The target was a bacterial tetratricopeptide repeat protein, with this sequence: MAIQHLQALELAAQGDWNGAHRLIQNYEDSFACMIHGYLHYVEGDKGNAAYWYQRAGRSVPASSLSEEFDRLYNLAKQI

The starting binder was an antibody Fv: VH: EVQLQQSGPDLVKPGASVKISCKTSGYTFKYYTMHWVKQSHGKSLEWIGGIYPKYGLTSYNQKFKDKATMTVDKSSSTGYMELRSLTSEDSAVYYCTRTNFLGRRIQKLDYWGQGTLVTVSS VL: DIQMTQTTSSLSASLGDRVTITCSASQGISNYLNWYQQKPDGTVKLLIYYTSNLASGVPSRFSGSGSGTDYSLTISNLEPEDIATYYCQQSYSLPFTFGGGTKLEIK

In silico complex, binder last:
Amino acid sequence: MAIQHLQALELAAQGDWNGAHRLIQNYEDSFACMIHGYLHYVEGDKGNAAYWYQRAGRSVPASSLSEEFDRLYNLAKQI
Amino acid sequence: EVQLQQSGPDLVKPGASVKISCKTSGYTFKYYTMHWVKQSHGKSLEWIGGIYPKYGLTSYNQKFKDKATMTVDKSSSTGYMELRSLTSEDSAVYYCTRTNFLGRRIQKLDYWGQGTLVTVSS
Amino acid sequence: DIQMTQTTSSLSASLGDRVTITCSASQGISNYLNWYQQKPDGTVKLLIYYTSNLASGVPSRFSGSGSGTDYSLTISNLEPEDIATYYCQQSYSLPFTFGGGTKLEIK
Repeated sequence: MAIQHLQALELAAQGDWNGAHRLIQNYEDSFACMIHGYLHYVEGDKGNAAYWYQRAGRSVPASSLSEEFDRLYNLAKQI
Repeated sequence: EVQLQQSGPDLVKPGASVKISCKTSGYTFKYYTMHWVKQSHGKSLEWIGGIYPKYGLTSYNQKFKDKATMTVDKSSSTGYMELRSLTSEDSAVYYCTRTNFLGRRIQKLDYWGQGTLVTVSS
Repeated sequence: DIQMTQTTSSLSASLGDRVTITCSASQGISNYLNWYQQKPDGTVKLLIYYTSNLASGVPSRFSGSGSGTDYSLTISNLEPEDIATYYCQQSYSLPFTFGGGTKLEIK
């Protein structure tokens, strides 16, 4: 499990969006790109969300914000 | 209507532990981080930590990491905070509060419990 | 940790007055600043979030302003129910920190 993925999601869950963003923006692996895209998705920044999800080979999710957080968190725990 | 209802006041001896409950209603408990806040006798408020109920994810103010333990019971929509090894410095009113929906950039503590007085004396 | 300072610990004013309570941060907090009201019975309520947004149900006589390190809460047309202590709080980074509070009394 790469520690930066889980740490960024934990910061976001605690309300430290800026901390999560500062951490994850330094990484460009597919999973980091999804987390980065999620941070923009939760704030309604459609352009940046699409950019980062596309870098992970995905579109912006159709699911709710809570469902996407759950998906990303479960992925971070499995790795 | 969102409500956070805390357990009643506690009078405890030094060295003991106390567990404060915060029962919630009116919202989907598992998706809103619950925070705990200390207020010593007429003084400022100190953030103790937060717990995201769905996964039990915690973050603690470093000052309180060896003093407080936060837990949740999702089936009863209730959060708990245990304070251990109590001293007179732990005498305070303790609040539970919730933040707005998970992951939002603009965070606010929008609903608060009524507070629980803990008095540590021998 | 970001230190939040409210230099005025208590303030007396008359009904109908306009009152301004100030709060400063030890570093820039990019408008991540909330205000809370604590009534004498201990009840705490959110008044203002993100510098200037009124929380649900809060009267329009409350307003907030500021930027960078310097923020203020203004109460226009002071009413008896405004007897309380007012706290600022930064939500820029963990740990969340609060100002020392400003107790408002009515003459």

The site was mostly helical. It took in target E10 to N18, including a short loop at G15 and D16, along with V42, E43 and the stretch from L65 to N74. I'll mark binder residues VH or VL, numbered sequentially along each chain. Every structure and binding effect you'll hear about was computed, and none was measured.

The first design made two edits, VH Y52→S and Q107→P. The tyrosine had packed against target A13 and F69, and the glutamine against target G15. The pair was predicted to bind more weakly than the start, our running best. No reliable pose emerged, so I can only suggest that serine left a gap or proline strained CDR-H3.

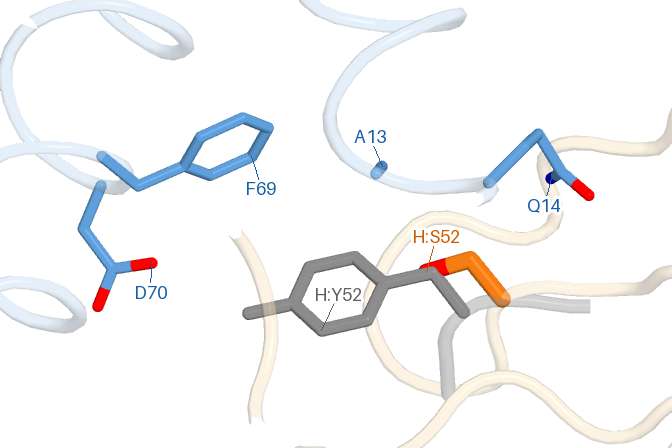
VH Y52→S near target A13, Q14, F69 and D70, with the old side chain gray, the new one orange and target residues blue. Throughout, dashed lines are the polar contacts of just the one model drawn; some don't hold up in repeat predictions, and the text doesn't count them.

Next came VH Y31→F, K54→G, Y55→K and L102→F. Y31 had rested on target S66, and L102 on target A13 and F69. K54 had a salt bridge to target D70, while Y55 hydrogen-bonded to that aspartate and lay against target Y73. Together the edits were expected to hurt. The pose was uncertain, but glycine cannot make a salt bridge, which may have been part of the cost.

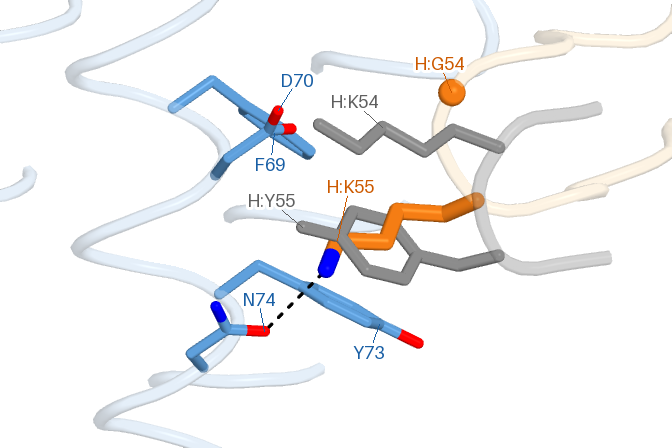
VH Y55→K and K54→G beside target F69, D70, Y73 and N74.

The third design combined VH H35→N, L57→H and F101→Q with VL F96→Q. VH L57 had packed on target E10 and Y73, its backbone bonding to target Q14, and VH F101 had covered target L65 and S66. VH H35 and VL F96 had only grazed the target around Q14. This set was predicted to be harmful. It gave no trustworthy pose, though trading three hydrophobic side chains for polar ones plausibly weakened the packing.

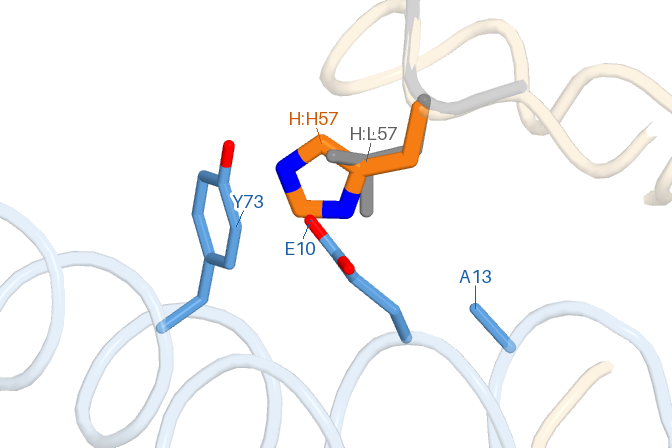
VH L57→H, laid onto the earlier design's pose, with target E10, A13 and Y73.

Then came VH Q107→Y alone, replacing the glutamine that sat against target G15. The design was predicted to bind more tightly and became the running best. Tyrosine kept G15 and also reached target W17. Glycine leaves its backbone exposed, so a flat ring probably suited this spot, especially with a tryptophan nearby. Elsewhere, VH F101 gained target A12 and VH R105 bonded to target N18, although VL Y32 left N18.

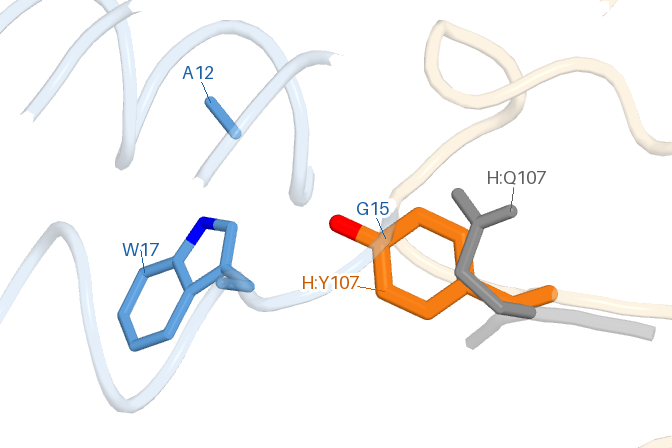
VH Q107→Y with target A12, G15 and W17.

On that background came VH K54→R and L102→F. The lysine was paired with target D70, and the leucine now lay on target L65 and S66. The combination was predicted to be harmless but no better, and it was not kept. Arginine preserved the salt bridge and added packing on D70, while phenylalanine extended to target F69. Extra contact did not translate into a predicted gain.

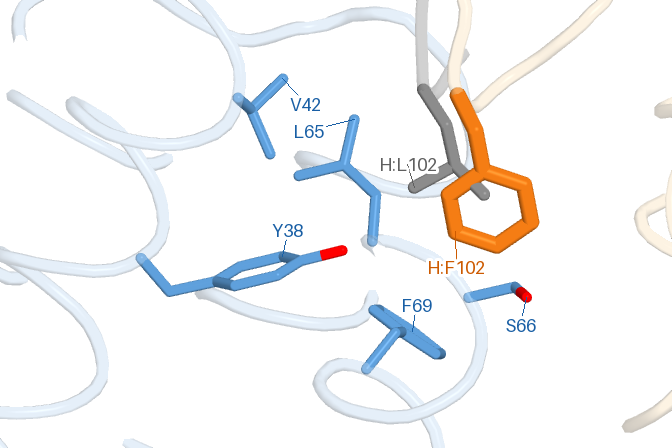
VH L102→F among target Y38, V42, L65, S66 and F69.

Another design joined VH T33→S, L57→Y and R104→K to VL L94→V. VH T33 had bonded to the backbone of target A13, VH L57 had packed on target E10 and Y73, and VH R104 had brushed target V42 and E43. VL L94 had leaned on target Q14 and D16. Much weaker binding was predicted, with no dependable pose. Tyrosine may have crowded its space, or the shorter serine and valine may have fitted loosely.

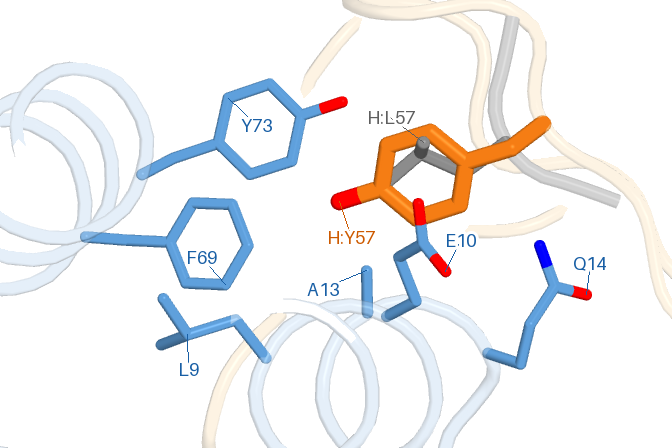
VH L57→Y with target L9, E10, A13, Q14, F69 and Y73.

VH Y52→F removed just the hydroxyl from a ring that packed on target A13. It was expected to hurt. The new ring touched both A13 and target F69, but VH F101 slid from target A12, A13 and F69 toward S66. That rearrangement may have been the cost, though the contacts don't explain why the hydroxyl mattered.

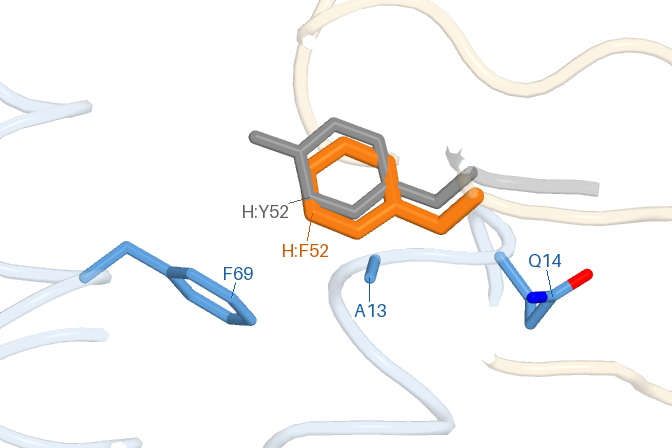
VH Y52→F beside target A13, Q14 and F69.

What about VH K54→H, at the lysine that formed the salt bridge with target D70? The model predicted weaker binding. Histidine scarcely reached the aspartate, and the bond from VH R105 to target N18 also disappeared. Being shorter and mostly uncharged, histidine was probably a poor partner for this acid.

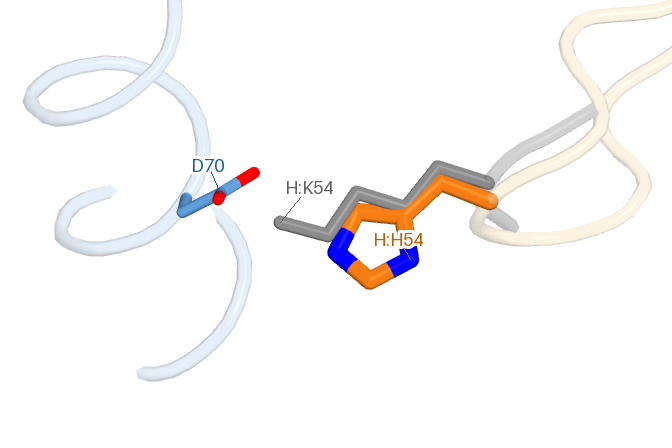
VH K54→H next to target D70.

The following design paired VH Y55→H with R105→Y. Y55 had packed on target F69 and Y73 and bonded to D70. R105 had lain against target W17, bonded to N18 and formed a salt bridge with E43. These edits were predicted to be harmful. Histidine kept the old tyrosine's partners, whereas the new tyrosine at 105 held no lasting contact. That made the lost arginine contacts the likelier cause, though neither edit was tried alone.

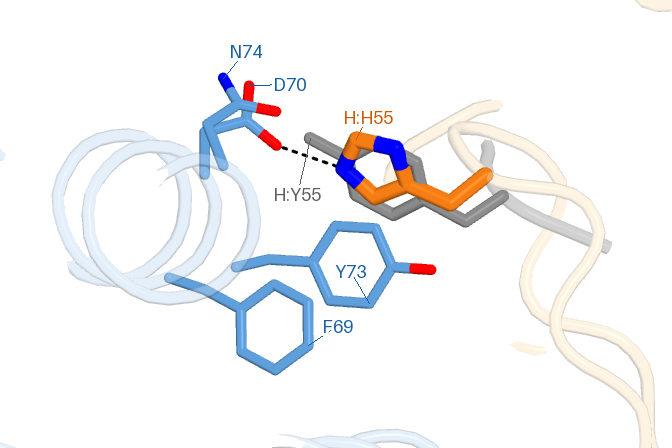
VH Y55→H with target F69, D70, Y73 and N74.

VH L102→I changed only the branching of the side chain that lay on target L65 and S66. This design was predicted to bind more weakly. Isoleucine kept S66 but exchanged L65 for target A13 and F69, while VH F101 lost target A12, A13 and F69. Branching near the backbone may have unsettled the loop, and a new bond from VH Y107 to the target A12 backbone apparently did not compensate.

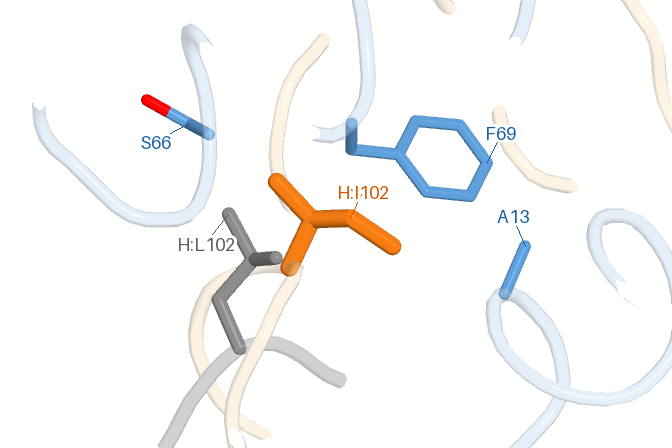
VH L102→I with target A13, S66 and F69, the old binder laid onto the new pose.

VH K54→R then returned, this time with R105→T. The lysine had been paired with target D70, and the arginine had engaged target W17, N18 and E43. The design was expected to hurt badly, and its pose could not be trusted. Since R54 had been tolerated earlier, suspicion fell on the short, neutral threonine, which was unlikely to replace the contacts R105 made in this background.

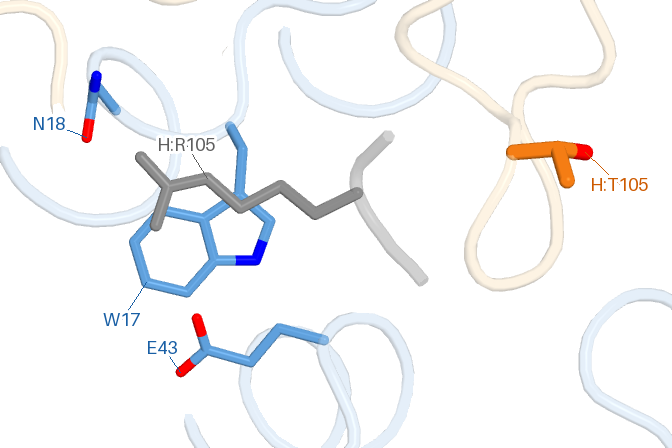
VH R105→T, laid onto the earlier design's pose, near target W17, N18 and E43.

Next were VH T99→F and L102→F. The threonine had no stable contact with the target, and the leucine touched target L65 and S66. The pair was predicted to bind far more tightly, and both edits entered the running best. VH F99 packed on target Q14 and G15, while VH F102 covered target L65, S66 and F69. VH R104 moved onto target W17, V42 and E43 as R105 largely withdrew. F102 had brought no gain alongside R54, so F99 filling unused space is an attractive explanation, but the two rings may have worked together.

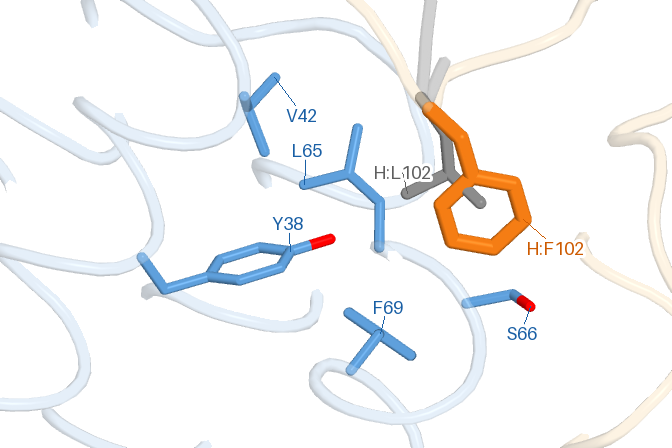
VH L102→F surrounded by target Y38, V42, L65, S66 and F69.

From there came VH L57→M with VL S91→Q. The leucine had packed on target E10 and Y73, with a backbone bond to Q14, and the serine had just skimmed target G15. The edits were expected to hurt. Methionine spread onto target A13 and F69, and glutamine bonded to the G15 backbone. However, position 57 lost its bond to Q14, VH Y52 left A13, and VH Y55 left F69. The flexible methionine may have displaced its neighbors.

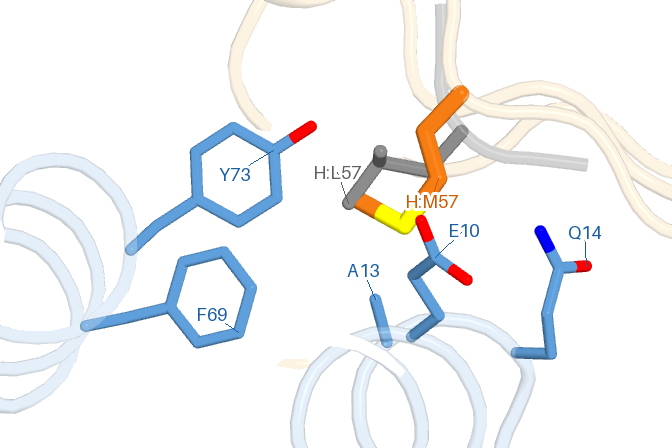
VH L57→M with target E10, A13, Q14, F69 and Y73.

Another design brought together VH K54→R, L57→I, F101→P and R105→K. K54 still paired with target D70, and L57 still met target E10, Q14 and Y73. F101 covered target A12, A13 and F69, while R105 by now hardly touched target E43. The set was predicted to be helpful, and all four edits joined the running best.

Arginine kept the salt bridge and packed on D70, and isoleucine added F69 to the leucine's contacts. Proline touched only A13, and lysine had no persistent partner. VH H35 and G50 gained hydrogen bonds to target Q14, although VH R104 lost target W17 and V42. Snugger CDR-H2 packing or a stiffer CDR-H3 could have contributed, but no single edit can take the credit.

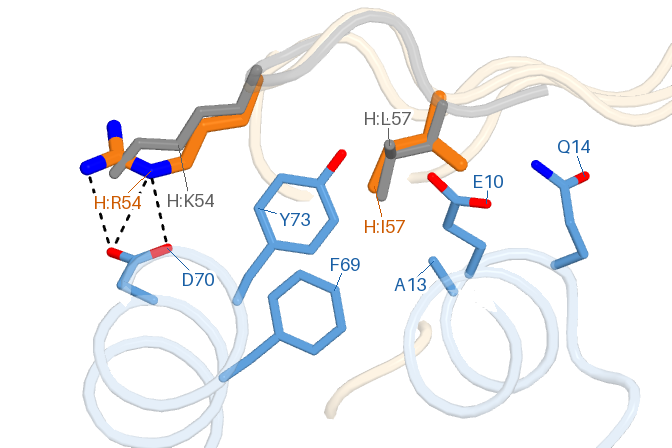
VH L57→I and K54→R with target E10, A13, Q14, F69, D70 and Y73.

Then came VH G50→S, Y52→Q, Y55→R and G103→Y. G50 had a backbone bond to target Q14, and Y52 packed on target A13 and F69. Y55 lay on target F69, D70 and Y73 and bonded to D70, while G103 had no regular contact. This design was predicted to bind much more weakly. Serine bonded to Q14, arginine made a salt bridge to D70 and bonded to target N74, and the new tyrosine reached target L65. But glutamine made only glancing contact, position 55 left F69, and VH T33 and H35 lost their bonds to the target backbone. The new contacts probably could not repay those losses.

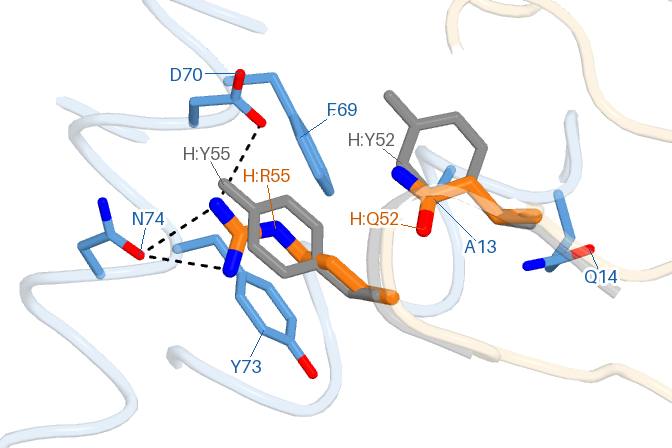
VH Y55→R and Y52→Q with target A13, Q14, F69, D70, Y73 and N74.

The best design overall carried VH K54→R, L57→I, T99→F, F101→P, L102→F, R105→K and Q107→Y, with VL unchanged. It had a confidently modelled interface and was predicted to bind far more tightly than the start: VH: EVQLQQSGPDLVKPGASVKISCKTSGYTFKYYTMHWVKQSHGKSLEWIGGIYPRYGITSYNQKFKDKATMTVDKSSSTGYMELRSLTSEDSAVYYCTRFNPFGRKIYKLDYWGQGTLVTVSS VL: DIQMTQTTSSLSASLGDRVTITCSASQGISNYLNWYQQKPDGTVKLLIYYTSNLASGVPSRFSGSGSGTDYSLTISNLEPEDIATYYCQQSYSLPFTFGGGTKLEIK

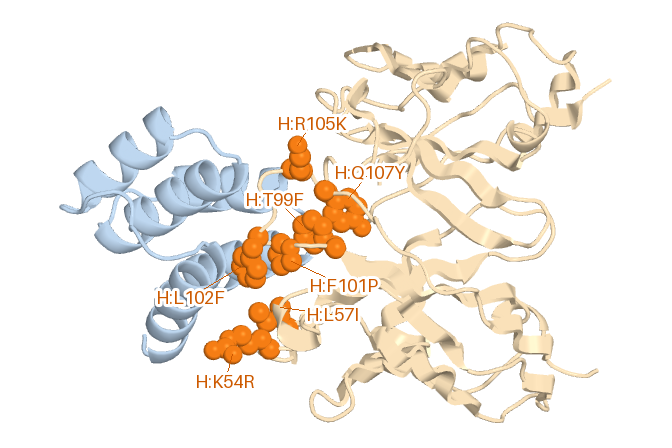
The whole final complex, with the target pale blue, the binder pale orange and side chains that differ from the start as orange spheres.

So what did this target want? The predictions favored aromatic rings at VH 99 and 107, over target Q14 and G15, and hydrophobic cover for the face around target F69. That cover came from tyrosines at VH 52 and 55, isoleucine or leucine at VH 57, and phenylalanine at VH 102, which improved the prediction only in company with F99. They also favored a long, positive side chain at VH 54 for target D70. Around that core, VH T33, H35 and G50 hydrogen-bonded to target A13 and Q14, while VL Y32, Y92, L94 and F96 covered target G15, D16 and N18.

The predictions argued against histidine at VH 54, isoleucine at VH 102, and even phenylalanine at VH 52. With less certainty, they discouraged replacing VH Y55, putting longer or ring-bearing side chains at VH 57, or removing the positive charge at VH 105. Above all, they favored adding contacts while leaving the neighboring packing in place.